Binder mutations against an Actinomyces DUF4326 protein

How does a small protein grip a surface where oily side chains, charged groups and bare loop backbone lie side by side? Covering the oily parts releases water, but each polar group buried along with them needs a new partner. This is the problem that a DUF4326 domain-containing protein from Actinomyces poses for a 91-residue helical minibinder.

Target sequence: MSPRRIQRRRTRGWRMPGGAVYVGRPSRWGNPFAVGGEYRVDSEPGAAALLGVPGPGEAVLRPQTRREAAVAYLAWLCWDLVLLPAKTGPVPPLPAIIVGELAGRDLACWCPLDEPCHADVLLAVAAGDPQCAIESLGLSTVVEPEDGVPL

Starting binder sequence: MSEERAEELERRIRELKERIHRYFRLMPGYIRKIARIVLAREGDYPGVSKRRAEYYKRNAREYSIEEIEEAIEMLEEELERLEEMEREARR

All structures and outcomes here are computed predictions, untested by experiment. Each design makes one mutation in the parent sequence, meaning the best binder so far.

1. Q: Binder E67, in helix 4, forms a salt bridge with target R28 and rests on target I97. Would one expect E67->M to bind less well than the parent sequence?
A: Yes, weaker binding is expected. The model finds no reliable placement for this design, plausibly because neutral methionine cannot replace the charge pair.

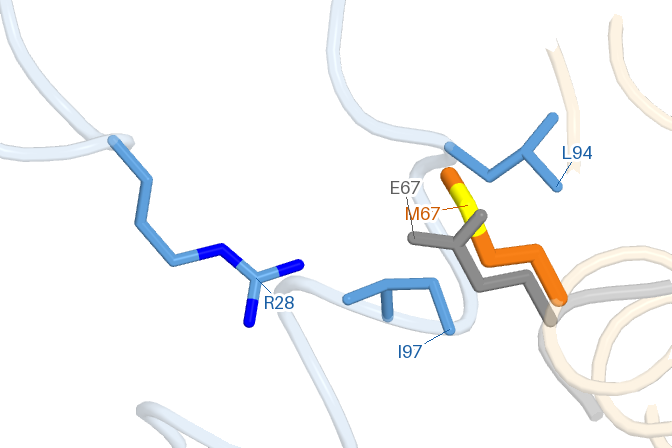
E67->M near target R28, L94 and I97, with the old side chain gray, the new one orange and target residues blue. In every panel, a dashed line is a polar contact in that particular model; the text counts only contacts that most of the models share.

2. Q: Binder E62, in helix 3, lies against target V91. Is E62->R a stronger or weaker binder than the parent sequence?
A: Stronger, by prediction, and the mutation is kept. Arginine still touches V91 and adds a hydrogen bond to the backbone of target G89. It probably suits this loop because, unlike glutamate, it can donate to carbonyls.

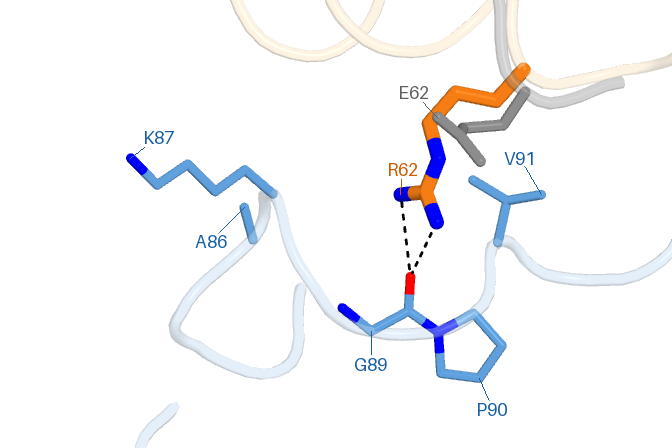
E62->R beside target G89, P90 and V91.

3. Q: Binder R62 now contacts target G89 and V91. Is R62->P harmful or helpful to the complex?
A: Very harmful in the model, which yields no trustworthy bound structure. Proline cannot donate the hydrogen bond and probably distorts helix 3 as well.

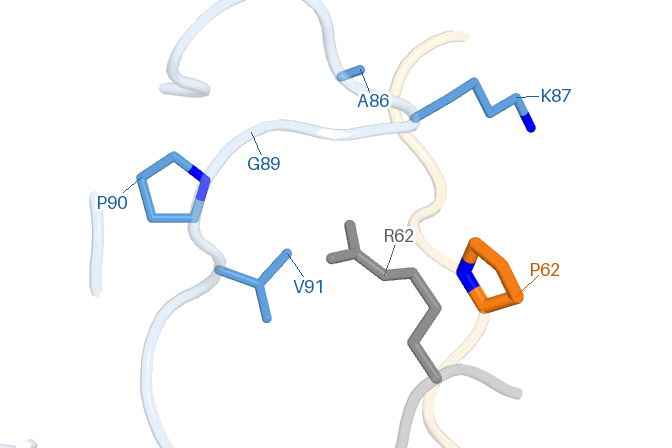
R62->P beside target G89, P90 and V91.

4. Q: Binder R32, in helix 2, only grazes target V143 and D147. True or false: R32->E would cost some binding.
A: True, a loss is predicted. Glutamate just brushes target V149, and binder R51 switches its salt bridge from target E44 to E58. A negative charge may be unwelcome beside the target's acidic tail.

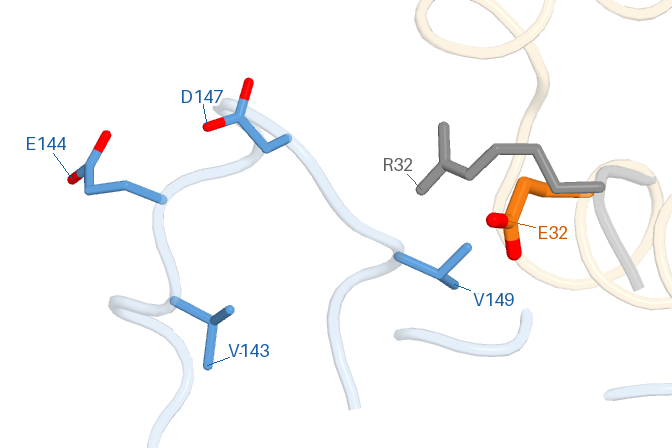
R32->E with target V143, E144, D147 and V149.

5. Q: Binder R36, in helix 2, makes salt bridges with target E146 and D147. What is the predicted effect of R36->F on binding?
A: Negative. Phenylalanine finds no lasting contact, so the design appears to give up charge pairing for nothing in return.

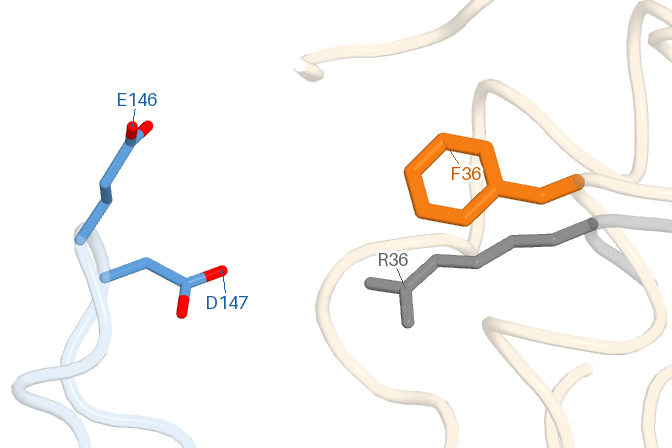
R36->F with target E146 and D147.

6. Q: Binder R32 remains in the parent sequence, skimming target V143 and D147. Is R32->N harmful or helpful?
A: Harmful, the model suggests. Asparagine settles against target V149 and contacts appear elsewhere, but binder R51 loses its salt bridge to target E44. Since neutral and acidic replacements both fare worse, the positive charge at position 32 may matter even without close contact.

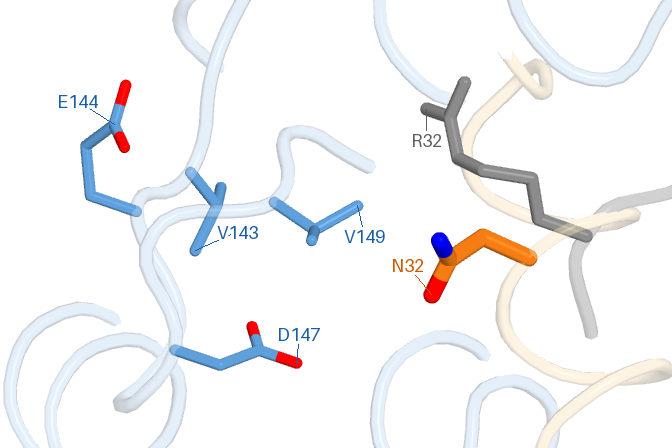
R32->N with target V143, E144, D147 and V149.

7. Q: Binder K33, in helix 2, leans on target C78 and pairs with target D80. Would one expect K33->G to bind less well than the parent sequence?
A: No, better binding is expected, and G33 is carried forward. Glycine hardly reaches target C78 and W79, but binder R36 takes over the D80 salt bridge, while binder R51 and Y55 gain packing on target D42 and L84, respectively. Other contacts lapse, including binder I37 on target L94. Removing the lysine may let the surfaces settle together better.

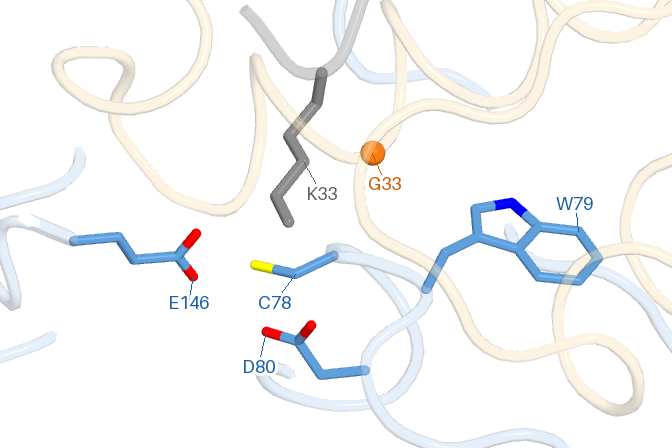
K33->G near target C78, W79, D80 and E146.

8. Q: Binder R25, in helix 1, sits against target V149. Is R25->L a stronger or weaker binder than the parent sequence?
A: Weaker, as modelled. Leucine holds no consistent contact, perhaps because it is too short to reach. Binder Y55 also loses a hydrogen bond to target D42, though binder R36 gains one to the backbone of target C78.

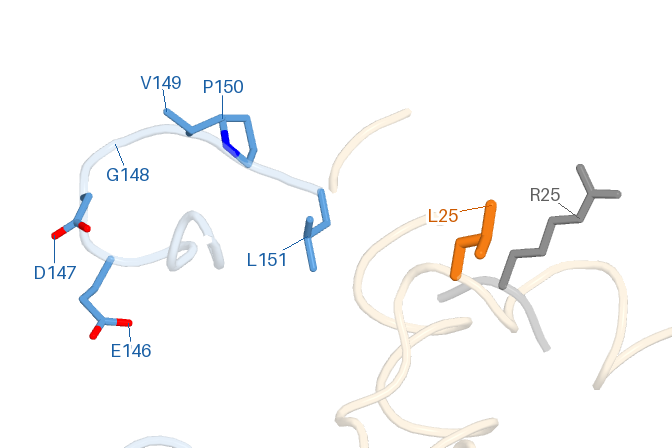
R25->L beside the target stretch from E146 to L151.

9. Q: Binder Y63, in a loop, nestles among target W79, V91 and L94, hydrogen bonding to W79 and the backbone of target P92. Is Y63->I harmful or helpful to the complex?
A: Severely harmful, by prediction. Isoleucine still meets W79 and L94 but loses V91 and the hydrogen bonds, suggesting that an oily side chain alone is insufficient here.

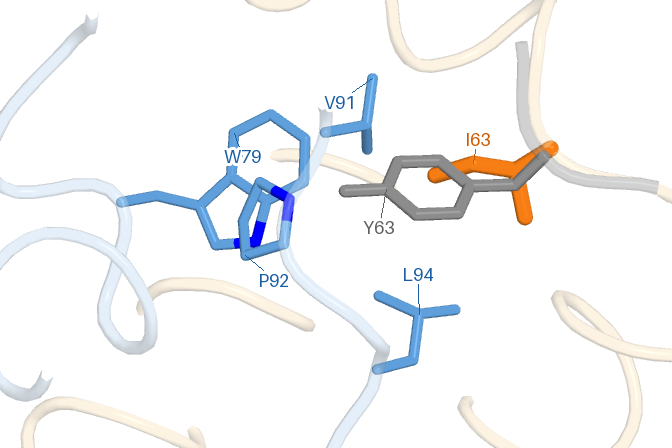
Y63->I among target W79, V91, P92 and L94.

10. Q: Binder Y63 offers both a ring and a hydroxyl to that same target patch. True or false: Y63->S would cost some binding.
A: True, and the computed loss is large. No dependable binding arrangement emerges. Serine has a hydroxyl, but probably neither the reach to use it nor the bulk to fill the space.

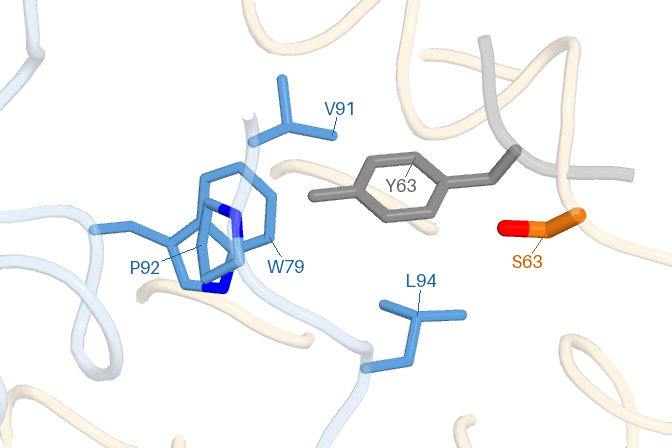
Y63->S among target W79, V91, P92 and L94.

11. Q: Binder I34, in helix 2, touches target P95. What is the predicted effect of I34->M on binding, in brief?
A: Strongly positive, and this design becomes the parent sequence. Methionine spans target L94, P95 and A96, probably because its longer, flexible chain follows the surface better than branched isoleucine. Binder Y30 gains target V125, binder I37 regains L94, and binder R62 bonds to the backbone of target A86, although binder R36 lets go of target D80.

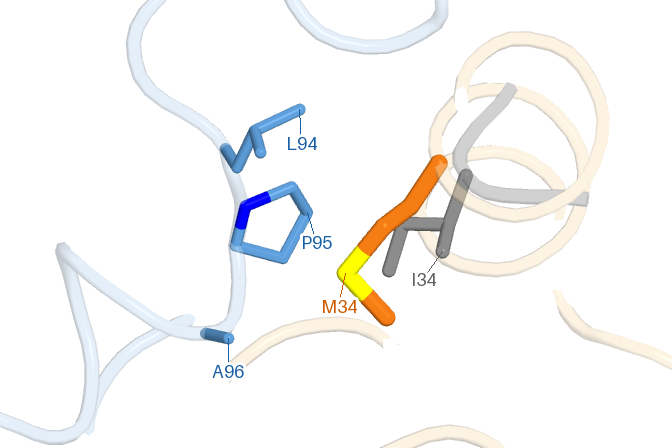
I34->M beside target L94, P95 and A96.

12. Q: Binder Y30, in helix 2, covers target P95, V125, P130 and L151. Is Y30->H harmful or helpful?
A: Neither, the model suggests, so Y30 stays. Histidine keeps all of these contacts except L151, and a smaller ring seems adequate.

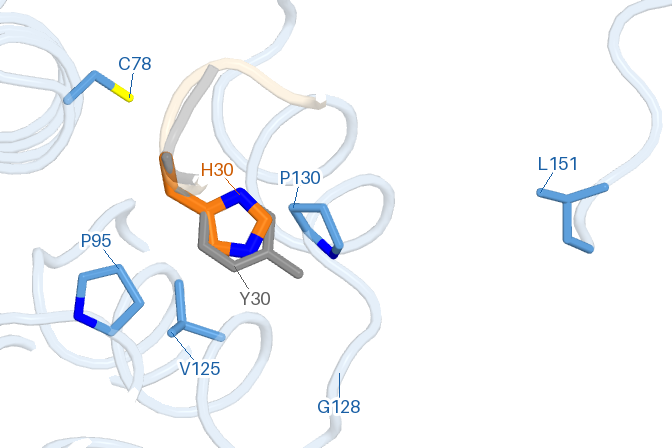
Y30->H with target P95, V125, P130 and L151.

13. Q: Binder Y63 still engages target W79, V91, P92 and L94. Would one expect Y63->V to bind less well than the parent sequence?
A: Yes, much weaker binding is expected. Valine merely brushes L94, while binder I37 loses L94 and binder Y55 loses target D42. Like isoleucine and serine, valine apparently cannot supply tyrosine's combination of broad packing and hydrogen bonding.

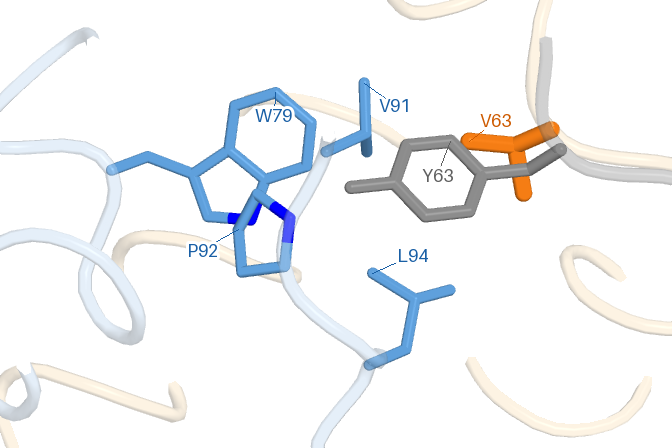
Y63->V among target W79, V91, P92 and L94.

14. Q: Binder Y55, in helix 3, lies across target D42, V82, L84 and A86 and hydrogen bonds to D42. Is Y55->F a stronger or weaker binder than the parent sequence?
A: Neither; it is predicted to be about on par and is not adopted. Phenylalanine preserves the packing without the hydrogen bond, so the ring probably does most of the work.

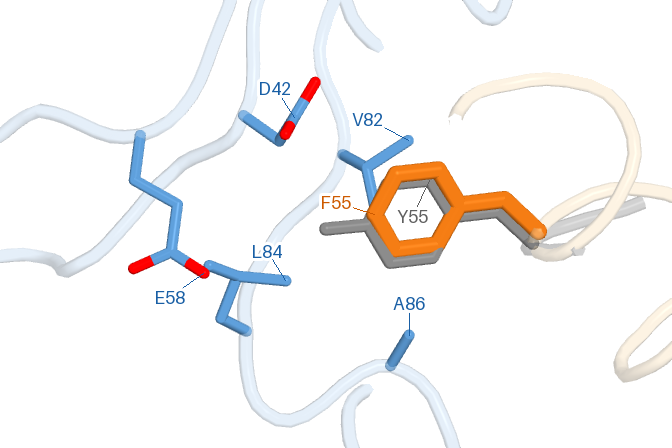
Y55->F with target D42, V82, L84 and A86.

15. Q: Binder R52, in helix 3, forms salt bridges with target D42 and E44 and bonds to the target backbone at D42 and W79. Is R52->Y harmful or helpful to the complex?
A: Roughly neutral, as computed, so R52 remains. Tyrosine fits against target S43, E44, W79 and V82 and hydrogen bonds to the target backbone at W79, D80 and L81. These contacts may offset the lost salt bridges.

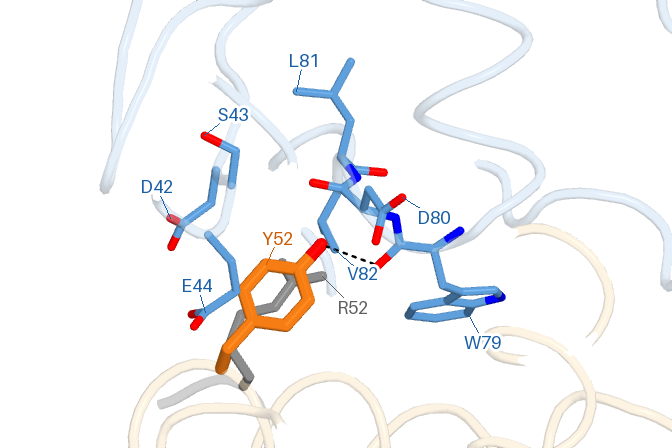
R52->Y near target D42 to E44 and W79 to V82.

16. Q: Binder R58, in helix 3, rests against target K87. True or false: R58->F would cost some binding.
A: False; predicted binding is about the same, and the parent sequence stands. Phenylalanine also lies on K87, suggesting that this contact needs no charge. Binder P28 gains contact with target P130, while binder R62 loses its bond to target A86.

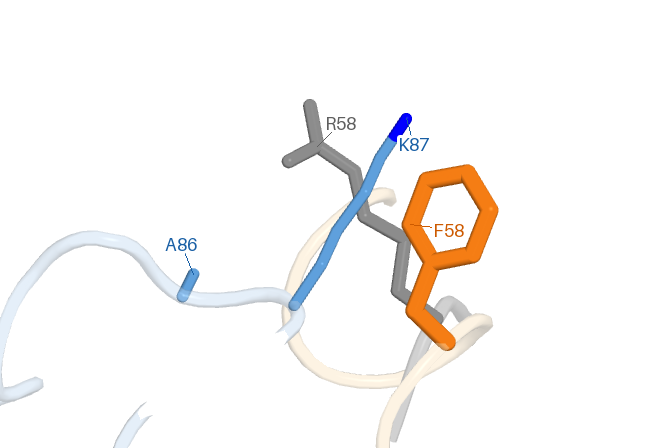
R58->F beside target A86 and K87.

17. Q: Binder E70, in helix 4, contacts target I97. What is the predicted effect of E70->R on binding?
A: Neutral, and E70 stays. Arginine keeps the I97 contact and adds a salt bridge to target E101. The contacts do not explain why this brings no gain.

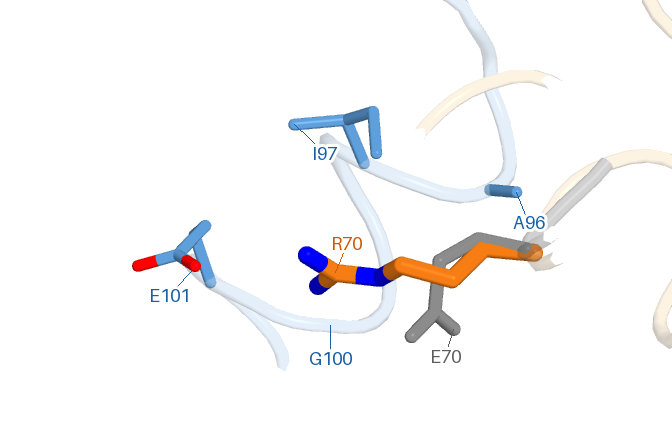
E70->R with target A96, I97, G100 and E101.

The best overall is design 11, which carries E62->R, K33->G and I34->M and is predicted to bind far better than the start, with a confidently modelled interface.

Final binder sequence: MSEERAEELERRIRELKERIHRYFRLMPGYIRGMARIVLAREGDYPGVSKRRAEYYKRNARRYSIEEIEEAIEMLEEELERLEEMEREARR

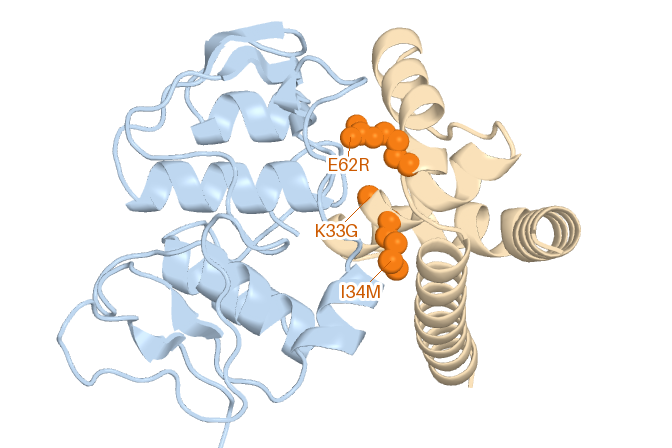
The final complex, with the target pale blue, the binder pale orange and side chains that differ from the start as orange spheres.

What does this target want from a binder? The predictions favor a hydrophobic core over target W79 and the stretch from V91 to A96. Tyrosine at binder position 63 supplies both packing and hydrogen bonds there, and flexible methionine is much preferred to isoleucine at 34. Around that core, they favor binder R62 for the target's loop backbone, binder R32 and R36 near its acidic groups, binder E67 opposite target R28, and glycine over lysine at binder position 33.

Other binder positions look more tolerant: either ring tried serves at 30 and 55, an aromatic can replace arginine at 52 or 58, and 70 accepts either charge. The predictions argue against shrinking binder Y63, putting proline at 62, trading binder R25, R36 or E67 for the hydrophobic residues tried, and removing the positive charge at 32.